Shaping a minibinder against an Arthrobacter Hpt domain protein

Our target is an Hpt domain-containing protein from Arthrobacter sp. Soil736. The site is a mostly helical surface, where leucine, isoleucine and other nonpolar side chains lie among charged and polar ones.

The target sequence: MAISDPSPREGSAGCVPSQTLSRADPATVLRNDGDRQALIDPAVLEELAEQLQSPDVAHRFARDYAALWEQRQHRLTTALEGQDRAAALDAVISLKISSAMVGGKRLAGIAGKLQSLIQAGDLHSGQALLPVVADSGRATVNELNLRYILKNRQ

The starting design, a minibinder of 78 residues: MFKLTPEDRKILLEGASEFFDEDPPELREIFKDSPLKEKVDEAFDEYDYVVKNNPDKGHFKGFYDVFMDLFDLIIEED

Modelled complex:
């Protein structure tokens, strides 16, 4: 049991990614046009399910991704704040690949930009992207929950 | 359904070890005739690209952690 000094409320008090409805995103106008800027491309998980001949495995993988996202974000944040390039690169690659595998292409793209900054040694600019990662990750996980996990859980 | 044997899982865990001195050919071999071959090959091609520019093999663990999450869901039952 990790009895780290983090709040004893880590698992119970705020797992729900409550939307900060006041978050003004300059791209909000773009979201209203065309294809909704879907944060989850459902074809990705559908292909995984077909390849494995198991929609159940694809569903579990998506559910596990949503449950692990906060941990992955925390690893990345800790590594960047600690100026640990190797750990930051490891964390961002994990985040990028896992996001791509559930169809979170925008989040994977943001992670790719962050990966490039980390590889170039620009951890300061990388750290400045953390709020963007957090906001996009929260929205991506919420869409994955609403449009895939809960929809297929019947 | 494609499933991994317990021995395949052991090999994958060894490949996730930070002690790989060479390319991990055994991992690609496990999947080469499977429906996941393209996904695995694409991921390793990306990993190889990143490693060429970073001598620290610690980056290898983050890559494998994602795939181990999937692989644990497809292990054969005893």
């Amino acid at each position: 049991m990790a009895i780290s000094d983090p709040s004893p409320r880590e698992g119970s008090a705020g797992c729900v990614p409550s939307q900060t409805l006041s978050r003004a995103d300059p791209a909000t106008v773009l979201r209203n046009d065309g294809d909704r800027q879907a944060l989850i491309d459902p074809a990705v998980l559908e292909e995984l399910a077909e390849q494995l001949q198991s929609p159940d495995v694809a569903h579990r993988f998506a559910r596990d991704y949503a449950a692990l996202w906060e941990q992955r974000q925390h690893r990345l944040t800790t590594a960047l704040e600690g100026q640990d390039r190797a750990a930051a690169l490891d964390a961002v690659i994990s985040l990028k690949i896992s996001s791509a595998m559930v169809g979170g292409k925008r989040l994977a793209g943001i992670a790719g930009k962050l990966q490039s900054l980390i590889q170039a040694g620009d951890l300061h600019s990388g750290q400045a992207l953390l709020p963007v990662v957090a906001d996009s990750g929260r929205a991506t996980v919420n869409e994955l929950n609403l449009r895939y996990i809960l929809k297929n859980r019947q | 359904m494609f499933k991994l044997t317990p021995e395949d899982r052991k090999i994958l865990l060894e490949g996730a070890s930070e002690f790989f001195d060479e390319d991990p050919p055994e991992l690609r071999e496990i999947f080469k005739d499977s429906p996941l071959k393209e996904k695995v090959d694409e991921a390793f091609d990306e990993y190889d690209y990143v490693v060429k520019n970073n001598p620290d093999k610690g980056h290898f663990k983050g890559f494998y952690d994602v795939f181990m999450d999937l692989f644990d869901l497809i292990i054969e039952e005893d």

None of these binders has been made or tested, so every structure and every effect on binding is a prediction.

At the start, the binder meets the target mainly with its third and fourth helices and the neighboring loops. Each round alters the best design so far and is judged against it.

We begin with three changes to the binder: alanine in place of Leu36, arginine in place of Lys39 and tyrosine in place of Ile74. The variant underperforms badly in silico. In the third helix, Leu36 lay against the target's Leu52, while Lys39 formed a salt bridge with the target's Glu47, a hydrogen bond with its Gln51 and a packing contact with its Leu48. Ile74, in the fourth helix, touched the target's Val57. The variant cannot be placed reliably on the target, and we cannot say which change is responsible.

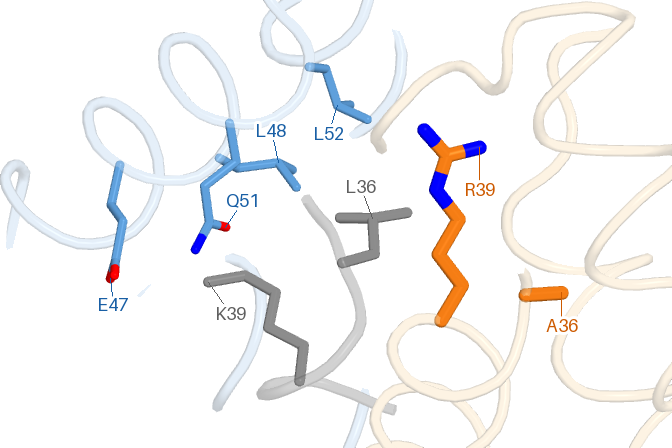
Arginine in place of Lys39 and alanine in place of Leu36, laid onto the earlier pose, with old side chains gray, new ones orange and the target's Glu47, Leu48, Gln51 and Leu52 blue. The close-ups each come from a single predicted structure, whose polar contacts are dashed; a bond that most other predictions lack is treated as absent in the text.

Now take threonine in place of the binder's Lys39, alone. This underperforms in silico by a wide margin, with no dependable binding position. Threonine is short and uncharged, so it probably cannot reproduce lysine's reach to the target's Glu47, Leu48 and Gln51.

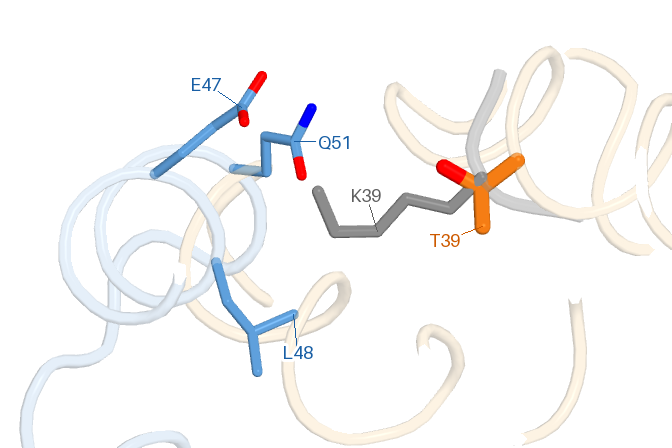
Threonine in place of Lys39, laid onto the earlier pose beside the target's Glu47, Leu48 and Gln51.

Further along the third helix, valine in place of Glu46 also underperforms heavily in silico. The glutamate formed a salt bridge with the target's Lys96. Valine offers that lysine no negative charge, a likely reason why the model finds no convincing fit.

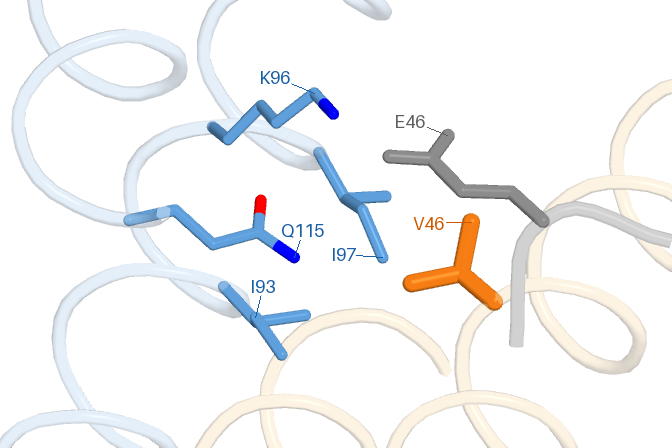
Valine in place of Glu46, with the target's Ile93, Lys96, Ile97 and Gln115.

At the start of the binder's fourth helix, we try histidine in place of Lys61, and it underperforms sharply in silico. The lysine only grazed the target's Asp90, yet the variant's placement becomes uncertain. So faint a contact does not explain so large an effect.

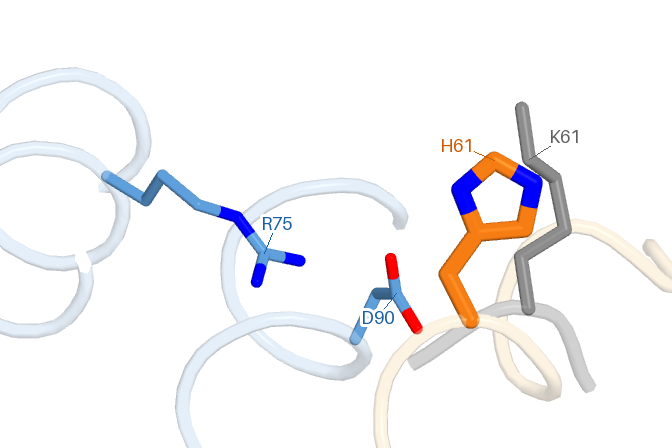
Histidine in place of Lys61, near the target's Arg75 and Asp90.

With alanine in place of Leu73, the binder greatly underperforms in silico. This fourth-helix leucine rested on the target's Val57, Arg60 and Phe61. A lone methyl group presumably leaves that space underfilled, and no reliable complex emerges.

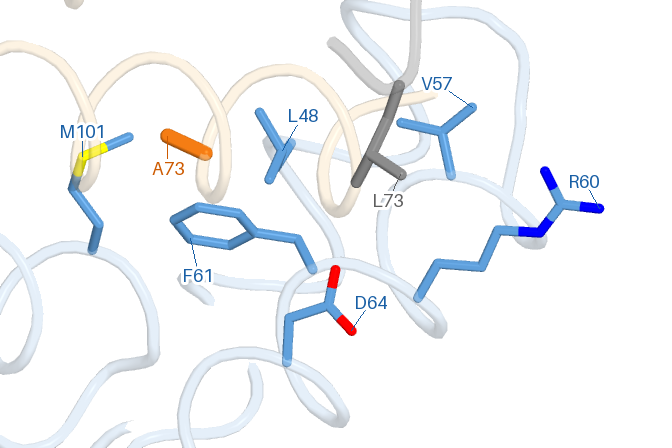
Alanine in place of Leu73, laid onto the earlier pose, with target residues including Val57, Arg60 and Phe61.

Next comes phenylalanine in place of the binder's Lys61, which underperforms severely in silico. Again the light touch on the target's Asp90 gives way to an unresolved position. Both rings tried here give up a flexible, positively charged side chain near an acid. That may matter, though the contacts do not establish it.

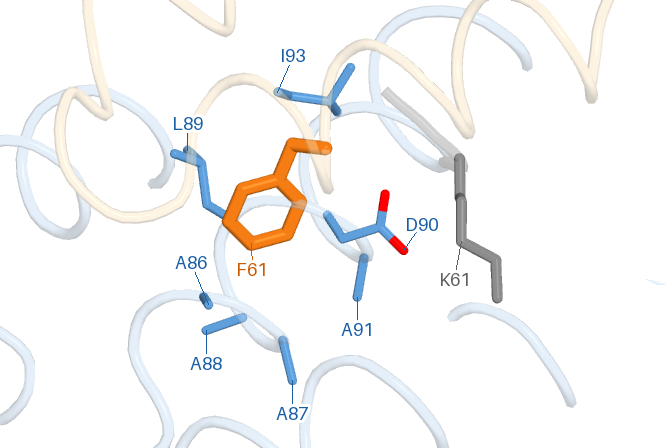
Phenylalanine in place of Lys61, laid onto the earlier pose beside the target's Ala86 through Ala91 and Ile93.

Glycine in place of the binder's Val50 underperforms by a long way in silico. The valine, in the third helix, packed against the target's Ile93, and without it the binder has no clear seat. Glycine removes the nonpolar side chain and tends to loosen helices, so either effect could contribute.

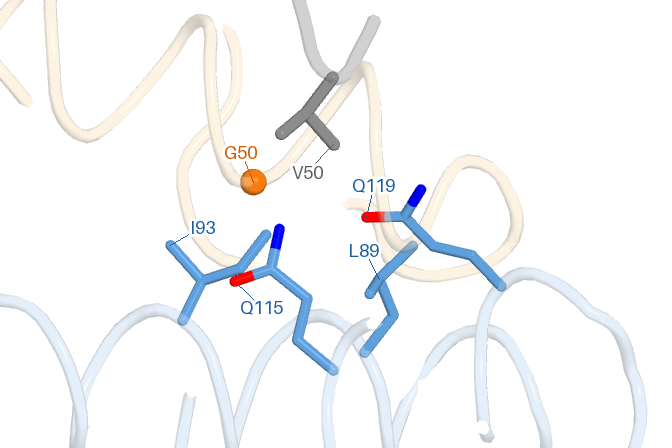
Glycine in place of Val50, laid onto the earlier pose near the target's Leu89, Ile93, Gln115 and Gln119.

In the fourth helix, lysine in place of Gly62 gives a design that strongly underperforms in silico. The glycine's backbone made a hydrogen bond to the target's Asp90, while the variant has no trustworthy placement. Lysine might seem a good partner for an acid, but where the backbone comes this close, there may be no room for it.

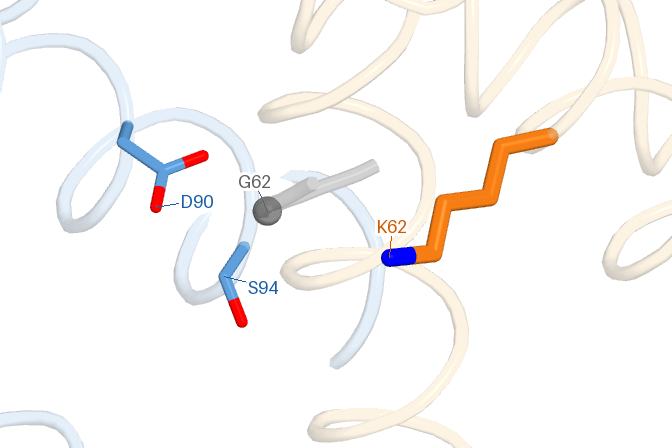
Lysine in place of Gly62, laid onto the earlier pose next to the target's Asp90 and Ser94.

Two turns along that helix, lysine in place of Leu70 underperforms in silico, plainly though less steeply. The leucine sat against the target's Phe61, and the variant's fit is uncertain. Burying a charge against a nonpolar surface costs it its surrounding water, which may be the problem here.

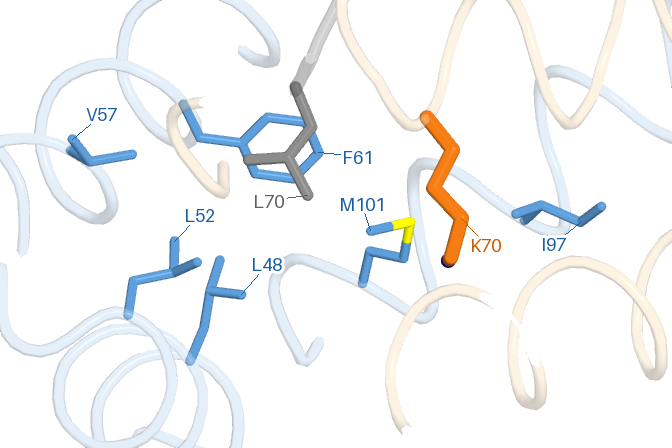
Lysine in place of Leu70, laid onto the earlier pose among target residues including Phe61, Ile97 and Met101.

We return to the third helix with serine in place of Glu46. It underperforms drastically in silico, and no firm binding position appears. Serine is polar and valine is not, but neither can form the salt bridge to the target's Lys96. Together they suggest that this position needs glutamate's charge and reach.

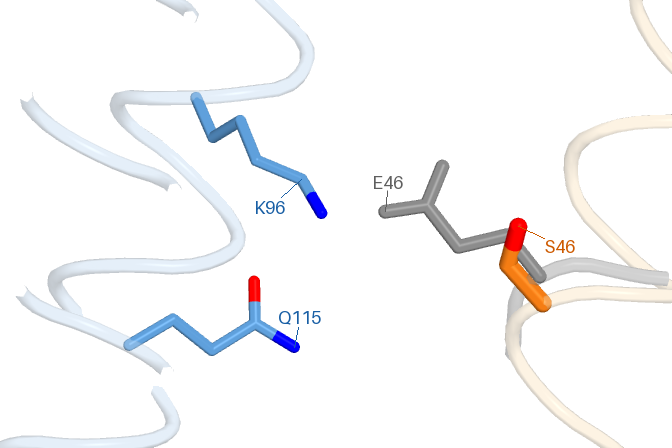
Serine in place of Glu46, laid onto the earlier pose near the target's Lys96 and Gln115.

Isoleucine in place of the binder's Phe63 outperforms in silico, and we carry it forward. In the fourth helix, the aromatic ring touched the target's Ile97, whereas isoleucine touches both Ile93 and Ile97. The smaller, branched side chain seems to nest better against that pair. Elsewhere, the binder's Lys61 gains a backbone hydrogen bond to the target's Asp90. Not every shift looks helpful: the binder's Asp69 loses its salt bridge to the target's Arg72 and comes up against the like-charged Asp64.

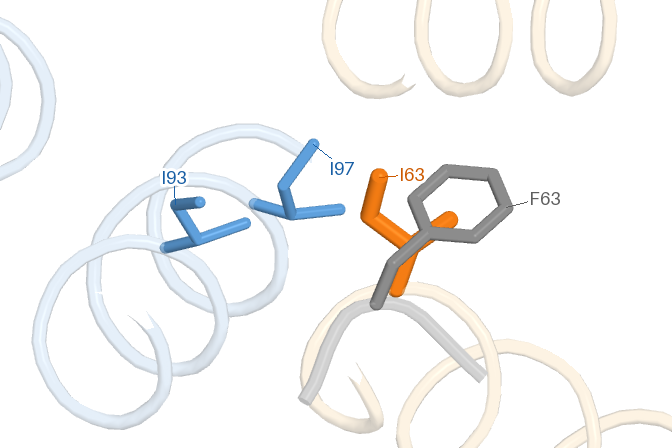
Isoleucine in place of Phe63, with the target's Ile93 and Ile97.

Near the end of the fourth helix, lysine in place of Glu77 underperforms in silico. The glutamate touched the target's Val57 and lay close to its negatively charged Asp56. Lysine removes that repulsion, but makes no salt bridge and rests on the target's Ser54 instead. Reversing the charge is apparently not enough.

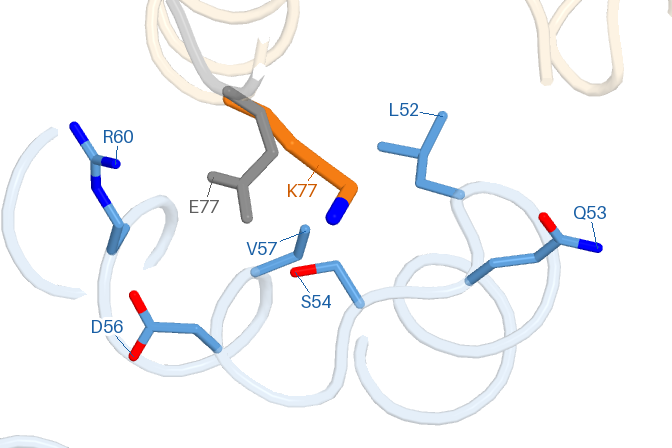
Lysine in place of Glu77, with target residues including Ser54, Asp56 and Val57.

In the loop before the binder's third helix, we put alanine in place of Pro35, and the design underperforms in silico. Both residues pack on the target's Gln51 and make a backbone hydrogen bond to it, so the contacts offer no explanation. Perhaps proline's rigidity helps shape the loop.

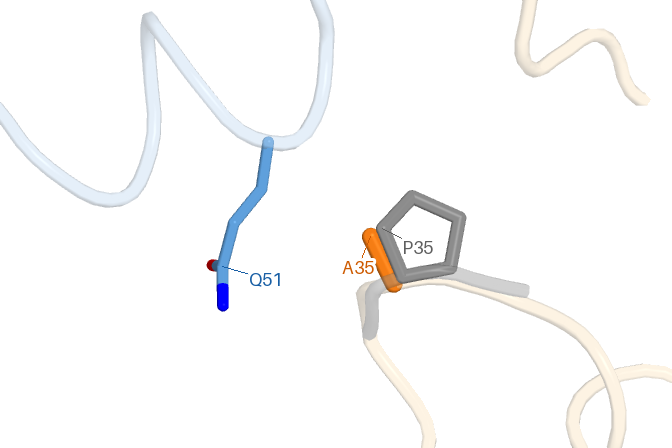
Alanine in place of Pro35, beside the target's Gln51.

The next round combines phenylalanine in place of Asn54, isoleucine in place of Phe67 and valine in place of Ile74. Together they outperform in silico, and all three stay. In the loop between the binder's third and fourth helices, Asn54 hydrogen-bonded to the target's Arg85 and touched its Leu89. Phenylalanine packs across Arg85, Ala86 and Leu89, where a broad ring can plausibly cover both nonpolar side chains and the arginine's carbon stem. In the fourth helix, Ile67 has no lasting target contact where Phe67 met the target's Met101, and Val74 only brushes the target's Leu52, on which Ile74 had packed.

The whole binder also shifts. Its Leu36 moves from the target's Leu52 to Leu48, its Lys39 reaches the target's Met101, and its Glu42 meets the target's Ile97. The binder's Pro35 and Lys39 both lose their hydrogen bonds to the target's Gln51. With so much moving, no single change can take the credit.

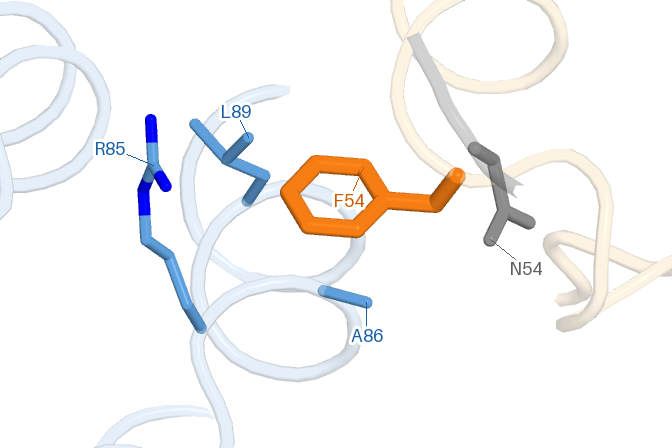
Phenylalanine in place of Asn54, with the old binder laid onto the new pose, by the target's Arg85, Ala86 and Leu89.

Now we try methionine in place of Val50, tyrosine in place of Phe60 and isoleucine in place of Leu73. The variant performs about equally in silico, so the best design so far stands. Val50 by now touches the target's Leu89, and the longer methionine adds Ala86 and Asp90. At the binder's loop position 60, tyrosine keeps the target's Asp90 but loses Ala86. Ile73 keeps the target's Phe61 and trades Val57 for Arg60. Meanwhile, the binder's Pro35 gains the target's Leu48, its Tyr49 leaves the target's Gln119, and its Phe54 leaves the target's Arg85. Gains and losses may simply cancel.

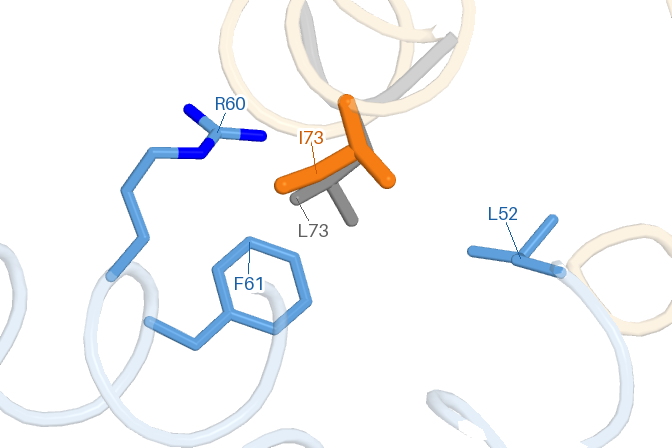
Isoleucine in place of Leu73, with the old binder laid onto the new pose, near the target's Leu52, Arg60 and Phe61.

Glutamate in place of the binder's Ile63 underperforms enormously in silico. In the shifted pose, the isoleucine packed against the target's Asp90 and Ile93 and made a backbone hydrogen bond to Asp90. The variant has no credible placement, probably because it sets one acid beside another and puts a charge against a nonpolar side chain.

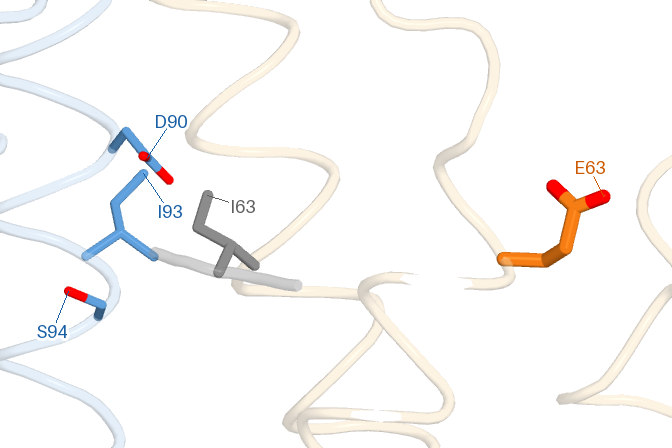
Glutamate in place of Ile63, laid onto the earlier pose by the target's Asp90, Ile93 and Ser94.

With alanine in place of the binder's Glu77, the design outperforms in silico, and we keep the change. Since the shift, the glutamate has had no persistent target contact, whereas alanine packs against the target's Leu52. A small, uncharged residue that favors helices seems to suit this spot better than a long, charged one, although lysine was tried before the binder moved.

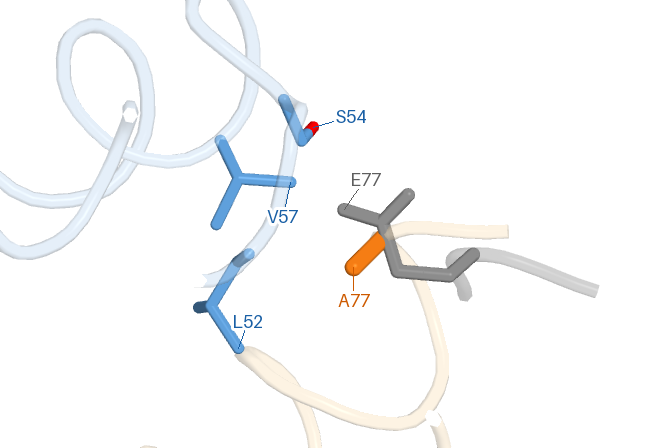
Alanine in place of Glu77, with the target's Leu52, Ser54 and Val57.

In the binder's third helix, asparagine in place of Asp41 performs much the same in silico and is not kept. Neither side chain engages the target steadily, which fits the neutral result. The binder's Pro35 picks up a contact with the target's Leu52, to no evident advantage.

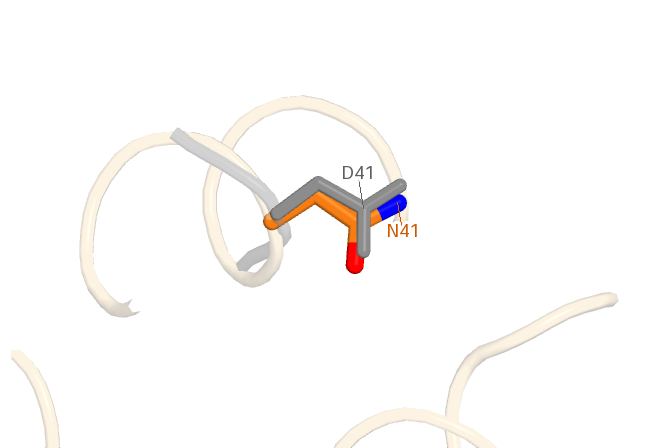
Asparagine in place of Asp41, with no target residue close enough to be drawn.

The best design overall therefore carries Phe54, Ile63, Ile67, Val74 and Ala77. It far outperforms the starting design in silico, and its interface is predicted with confidence.

Its sequence: MFKLTPEDRKILLEGASEFFDEDPPELREIFKDSPLKEKVDEAFDEYDYVVKNFPDKGHFKGIYDVIMDLFDLVIEAD

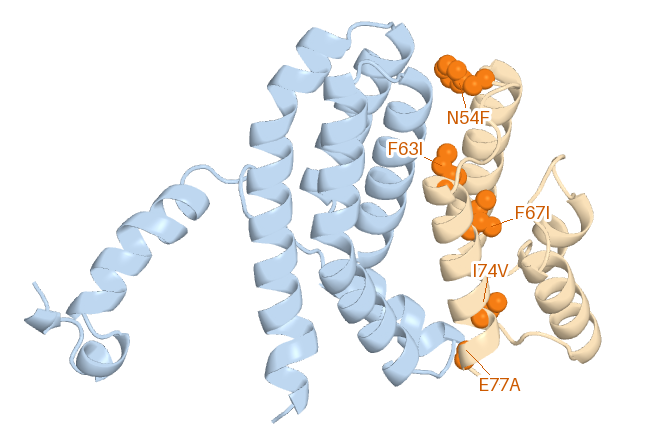
The whole final complex, with the target pale blue, the binder pale orange and the side chains that differ from the start as orange spheres.

So what does this target want? The predictions favor nonpolar side chains along its helical face. The binder's Val50, Ile63 and Val66 cover the target's Leu89, Ile93 and Ile97, with isoleucine preferred over phenylalanine at 63. The binder's Leu70 and Leu73 cover the target's Met101, Val57 and Phe61, and its small Ala77 meets the target's Leu52. A ring at binder position 54 fits over the target's Arg85, Ala86 and Leu89, though it was only tried alongside other changes.

Among the polar contacts, the predictions favor glutamate at binder position 46, facing the target's Lys96, and a close approach by the backbone of binder residues 61 to 63 to the target's Asp90, with glycine at 62. The binder's Glu42, Asp69 and Glu76 add modelled salt bridges to the target's Lys96, Arg72 and Arg60, respectively, but were never varied.

Finally, the predictions favor keeping the binder's Pro35, Lys39 and Lys61. They argue against cutting away its side chains at 50 and 73, adding bulk at 62, neutralizing 46, or placing a charge at 63, 70 or 77.